# Mutations in a minibinder against glucosamine 6-phosphate N-acetyltransferase

The binder covered a largely helical surface of glucosamine 6-phosphate N-acetyltransferase from Rhabditomorpha, formed by an N-terminal segment rich in aliphatic residues and serines and by a helix from further along the chain. The starting design, an 83-residue minibinder, met this surface with its first and third helices.

Target sequence: MPLLQPHVESILKSAGSSGKSLFDASVLTSEVLGNVPEGLAVRPLHIADFDKGYLDLLSQLTTVGPVTREQFNERFLVMQHTQPTAYYVVVIEDESSQKVVGSATLVIEWKFIHSASCRGRVEDVVIDANMRGKKLGALLNRILVALAKNIGGFLKLL

Starting binder sequence: STPPEREHDRHKMELVRLLMMFDRMVAAGRDPHRYLRQAERELERVKRFMRENRLTPELRAAAEELVALAEAAIADMRRIANQ

In silico complex, binder last:
Amino acid sequence: MPLLQPHVESILKSAGSSGKSLFDASVLTSEVLGNVPEGLAVRPLHIADFDKGYLDLLSQLTTVGPVTREQFNERFLVMQHTQPTAYYVVVIEDESSQKVVGSATLVIEWKFIHSASCRGRVEDVVIDANMRGKKLGALLNRILVALAKNIGGFLKLL
Amino acid sequence: STPPEREHDRHKMELVRLLMMFDRMVAAGRDPHRYLRQAERELERVKRFMRENRLTPELRAAAEELVALAEAAIADMRRIANQ
């Protein structure tokens, strides 16, 4: 019985929020993003992406199962509050439909091996079936590689 | 985003977290007052942020909206916690 859920939703939908983003959007500089096709926006996962088809998109990749809004929000907050930042979920939004049509994740793994290095891995790459053939998977991969190079002074990208 | 926009967003997300933790405590039959007190303190930090920073008209309006929404939420939290 989430008694405050209407308040949570009202606050989440309120104006002026980069905190709605899984990570600081300013790390996705114009240099990192490069040329993004017209009509598409590449950005961090937003907490409101539950309502933009994010889980339906992920279901095209693997089994998602039933995930409630509360479960999504809790996982989002866990990832958002992890310090140092270890989860960079980047999405493609189709501006005309306002739906998430692509996603990829950069995961930072902290290691003791190789002189206490950190590794970045690109995982969970999915492009909506209706958007395939436009090289959007390659776009996300290029962006995450560029991001990893910028955030990792000591990172080794796999 | 600008530093004041990022600070506003940190306050917003902390309020969301505290409301969700309050709900979790109530659902578990546990005392939620810790999260009510923390939400009250976070709201005061938003008000201080608004006093101490020069905000664009757009960000000031967003912060005023956040205060109003948080005050409504906290009023309900008090009612629930004190029943």

All structures and binding outcomes were computed, and none was tested experimentally. Each candidate was made from the best design so far, called the baseline, and compared with it.

## M13L

M13L on this target was probably a wash. In the binder's first helix, Met13 had rested against target Leu12, Gly19, Phe76 and Gln80, whereas leucine lay against Leu77 and His81. One set of packing partners apparently substituted for another, and the mutation was not kept.

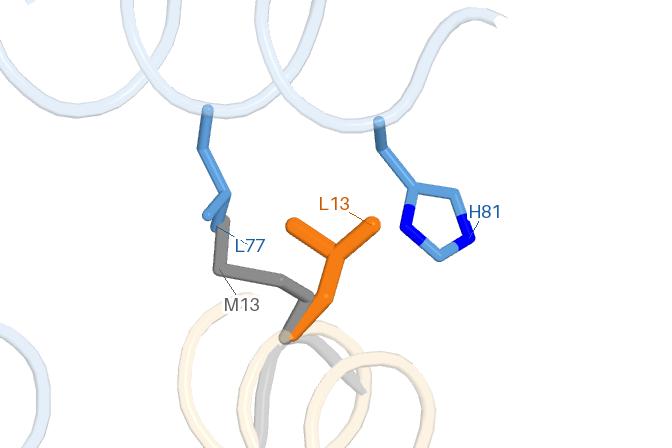
M13L near target Leu77 and His81 (blue), with the old side chain (gray) overlaid on the complex containing the new one (orange). Throughout, dashed lines are the polar contacts of just the one model drawn; a bond that most other predictions lack is treated as absent in the text.

## L69E

Introduced into the binder's third helix, L69E was a predicted improvement for binding. Leu69 had contacted target Ser10 and Ile11; glutamate preserved both contacts and added hydrogen bonds to His7 and Ser10. A polar side chain plausibly suited this partly polar patch better, although contacts also changed elsewhere, including loss of the salt bridge from binder Arg6 to target Asp24. The candidate became the baseline.

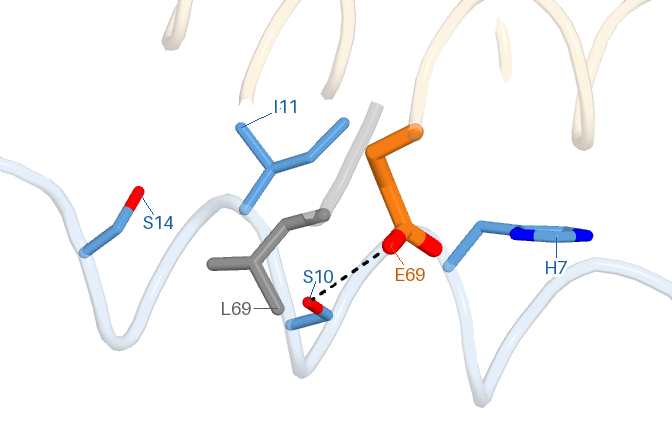
L69E with target His7, Ser10, Ile11 and Ser14.

## K12F

Variant K12F behaved in the model as a compromised binder. Lys12, in the first helix, had lain against target Ile11, Ser14 and Ala15 and hydrogen-bonded to both the side chain and backbone of Ser14. Phenylalanine kept the same neighbors but could form neither bond, which may explain the decline. The baseline was unchanged.

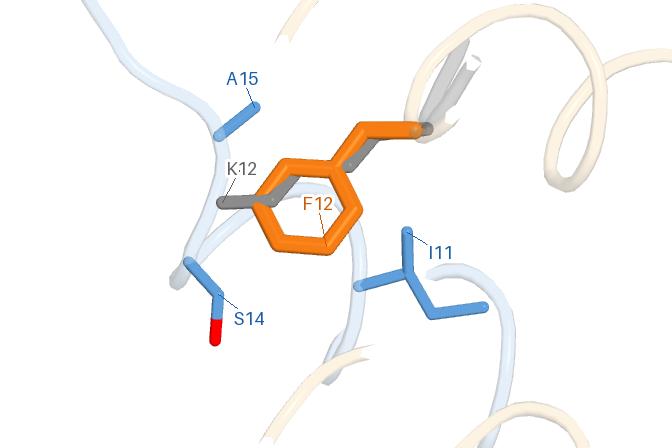
K12F beside target Ile11, Ser14 and Ala15.

## R17F

The expected effect of R17F was to strengthen binding. Both residues at this first-helix position contacted target Leu77 and His81, but an aromatic ring probably complemented the leucine and the histidine ring better than a flexible, charged arginine did. Nearby, binder Met20 regained contact with target Leu77 as binder Met13 lost it. R17F was carried forward with L69E.

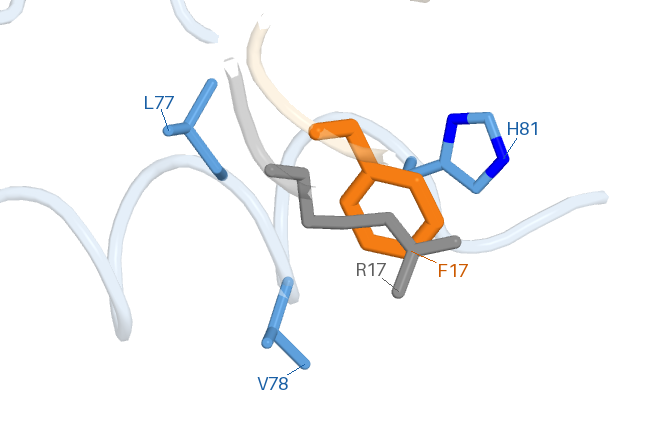
R17F with target Leu77, Val78 and His81.

## R6F

R6F amounted to a probable impairment, and a large one. Arg6, early in the first helix, had only grazed target Ser18, while phenylalanine settled against it, and binder Val16 lost contact with target Leu77. A bulky nonpolar ring may have been a poor partner for serine, but these small changes did not explain the size of the effect. Arg6 was retained.

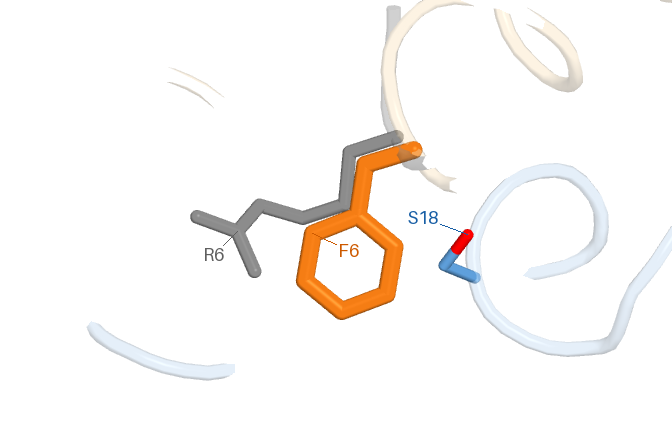
R6F next to target Ser18.

## K12H

In this binder, K12H was a computed improvement for binding. Like lysine, histidine contacted target Ile11, Ser14 and Ala15 and hydrogen-bonded to the Ser14 side chain, although the backbone bond was lost. Taken with K12F, this suggested that a ring was acceptable at binder position 12 if it offered a polar partner to the serine. The contacts did not show why histidine surpassed lysine. K12H joined the baseline.

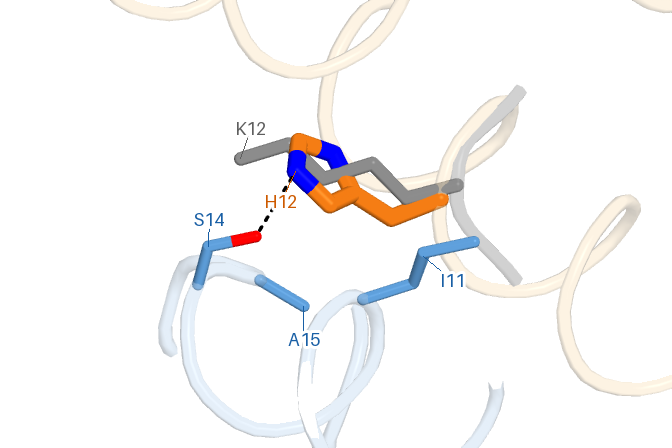
K12H beside target Ile11, Ser14 and Ala15.

## D76Q

Variant D76Q was predicted to bind about as well as the baseline. Asp76, in the third helix, had hydrogen-bonded to target His7. The longer glutamine kept that bond, added another to the Leu3 backbone and touched Leu4. Binder Arg24, however, lost its salt bridge with target Glu74, possibly offsetting these gains. The mutation was not adopted.

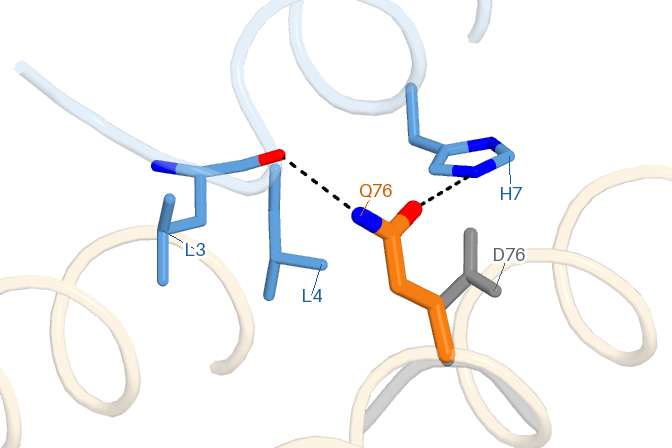
D76Q with target Leu3, Leu4 and His7.

## D23V

What D23V did to modeled binding was weaken it severely. Asp23, in the first helix, had contacted target Pro2, Leu3 and Leu4 and hydrogen-bonded to the backbone of both leucines. Valine touched Leu4 and Gln5 without those bonds, and the binder shifted on the target, losing the hydrogen bond from its Glu14 to target His81, among other changes. A carboxylate suits the exposed backbone amides at the start of a helix, so Asp23 probably helped hold the binder in place. It was retained.

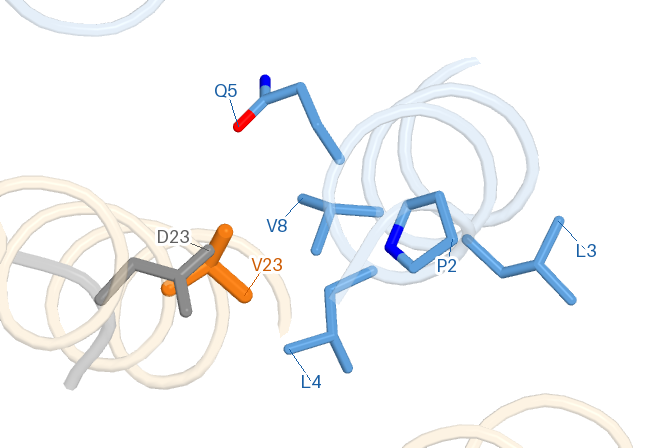
D23V among target Pro2, Leu3, Leu4, Gln5 and Val8.

## F22Y

For binding to the target, F22Y was a probable wash. Either ring at this first-helix position rested on target Leu4, and the added hydroxyl found no hydrogen-bond partner on the target. A new contact between binder Phe17 and target Val78 brought no evident benefit, and Phe22 stayed.

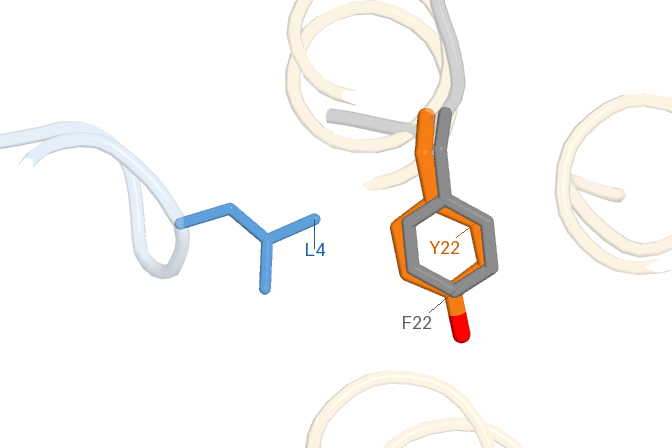
F22Y against target Leu4.

## M13Y

Introduced into the baseline, M13Y was a predicted setback for binding. Binder Met13 had contacted target Leu12 and Gly19, and tyrosine reached Ala15 and Ile47 as well. Since leucine had been tolerated earlier, the site seemed to prefer a moderately sized aliphatic side chain to a rigid ring with a polar tip, even one touching more of the target. The candidate was set aside.

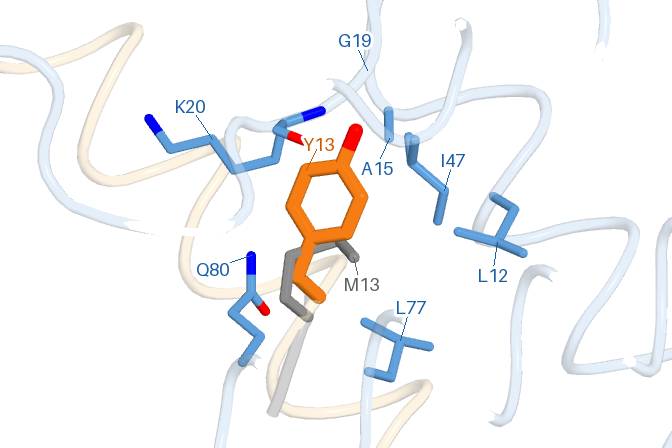
M13Y with surrounding target residues, including Leu12, Ala15, Gly19 and Ile47.

## A72E

Variant A72E behaved as the baseline's equivalent in computed binding. Ala72, in the third helix, had made only glancing contact with target His7, and the longer, charged glutamate engaged it no further. Binder Phe17 again picked up target Val78, but the mutation was not carried forward.

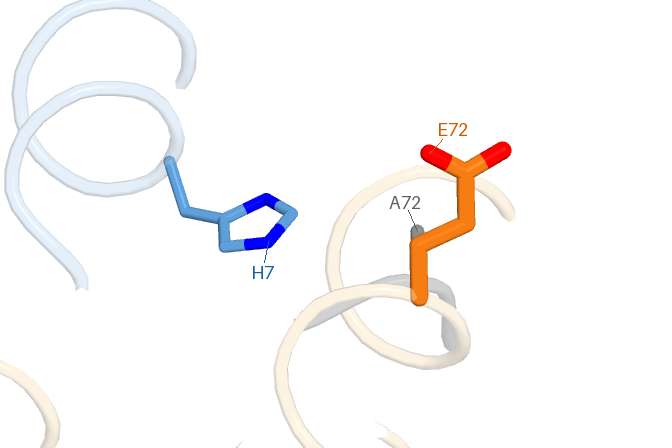
A72E near target His7.

## E69T

E69T was expected to leave binding much as it was. In the baseline, binder Glu69 hydrogen-bonded to target His7 and contacted Ser10 and Ile11; threonine kept only the Ile11 contact. The earlier gain from L69E may therefore have owed more to replacing leucine with a polar residue than to any particular hydrogen bond. Glu69 remained.

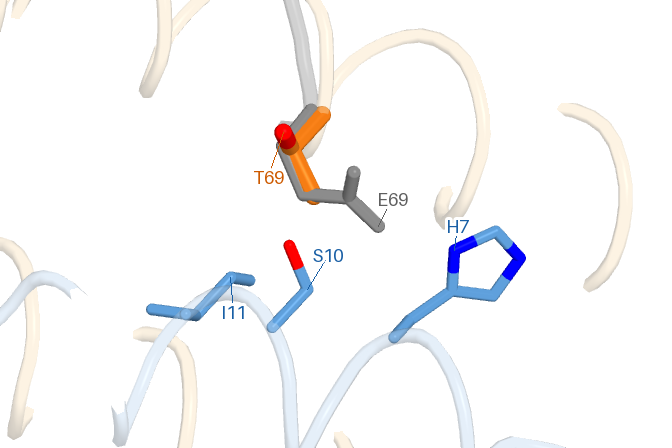
E69T with target His7, Ser10 and Ile11.

## S1A

S1A probably made no difference to binding. Serine and alanine at the binder's N-terminus both merely brushed target Ser18, so removing the hydroxyl appeared to cost little. The baseline stood.

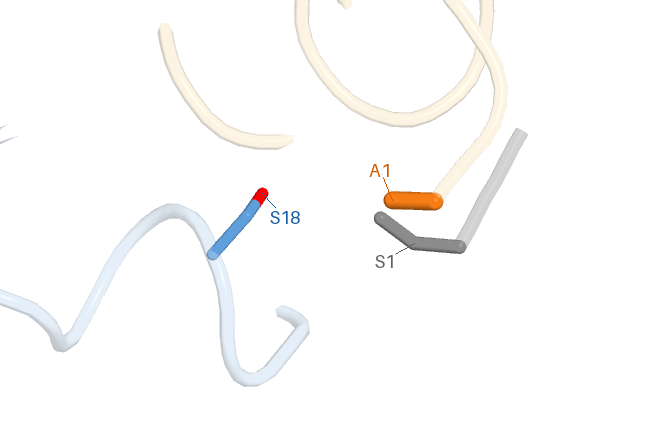
S1A near target Ser18.

## H8N

Placed in the binder's first helix, H8N was a modeled improvement for binding. Neither histidine nor asparagine made a persistent contact with the target, so the interface offered no explanation, although an indirect effect within the binder was possible. The candidate became the baseline.

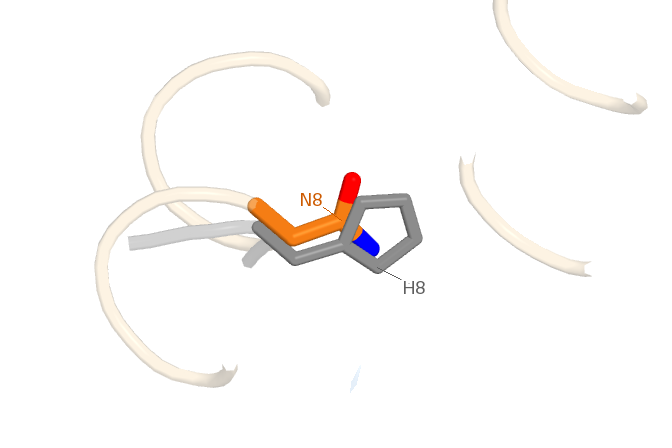
H8N, with no target residue close enough to be drawn.

## R54P

Variant R54P was predicted to behave like the baseline. The position lay in a binder loop, where proline is generally easier to accommodate than within a helix, and neither residue consistently reached the target. Binder Asp9 gained a hydrogen bond to the backbone of target Ser18 without apparent benefit, and the mutation was not kept.

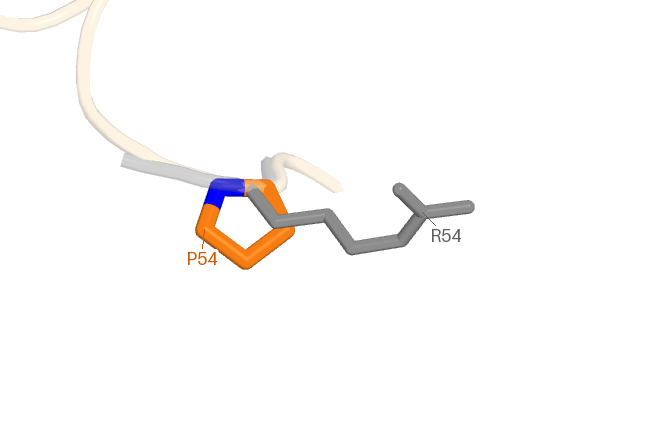
R54P, with no target residue near enough to appear.

## The resulting design and the target's preferences

The best design combined H8N, K12H, R17F and L69E. It was predicted to bind far better than the starting design, and its interface was modeled with confidence.

Final binder sequence: STPPERENDRHHMELVFLLMMFDRMVAAGRDPHRYLRQAERELERVKRFMRENRLTPELRAAAEELVAEAEAAIADMRRIANQ

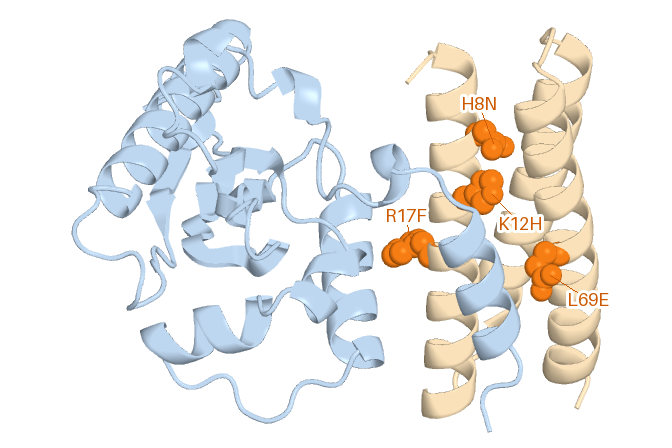
The final complex, with the target in pale blue, the binder in pale orange and the side chains changed from the start as orange spheres.

The predictions favored a nonpolar face on the binder's first helix. Met13, Val16, Phe17, Leu19, Met20 and Phe22 together covered target Leu4, Val8, Ile11, Leu12 and Leu77, supported by binder Leu66, Ala73, Met77 and Ile80 from the third helix. Position 17 fared better with phenylalanine than with arginine, whereas position 13 suited methionine or leucine.

Around that face, the predictions favored polar binder residues: histidine at position 12 to bond with target Ser14, glutamate or threonine at 69, and asparagine at 8 for reasons the contacts left open. Aspartate was strongly preferred to valine at 23, beside the target's N-terminus, although its backbone hydrogen bonds were not seen in the final model. Binder Asp9, Glu14, Arg24 and Asp76 supplied further polar links to target Ser18, His81, Glu74 and His7, respectively.

The models argued most strongly against valine at binder position 23 and phenylalanine at 6, and also against phenylalanine at 12 and tyrosine at 13. Extra contacts alone did not reliably improve predicted binding; the match between a side chain and the size and polarity of its site appeared to matter more.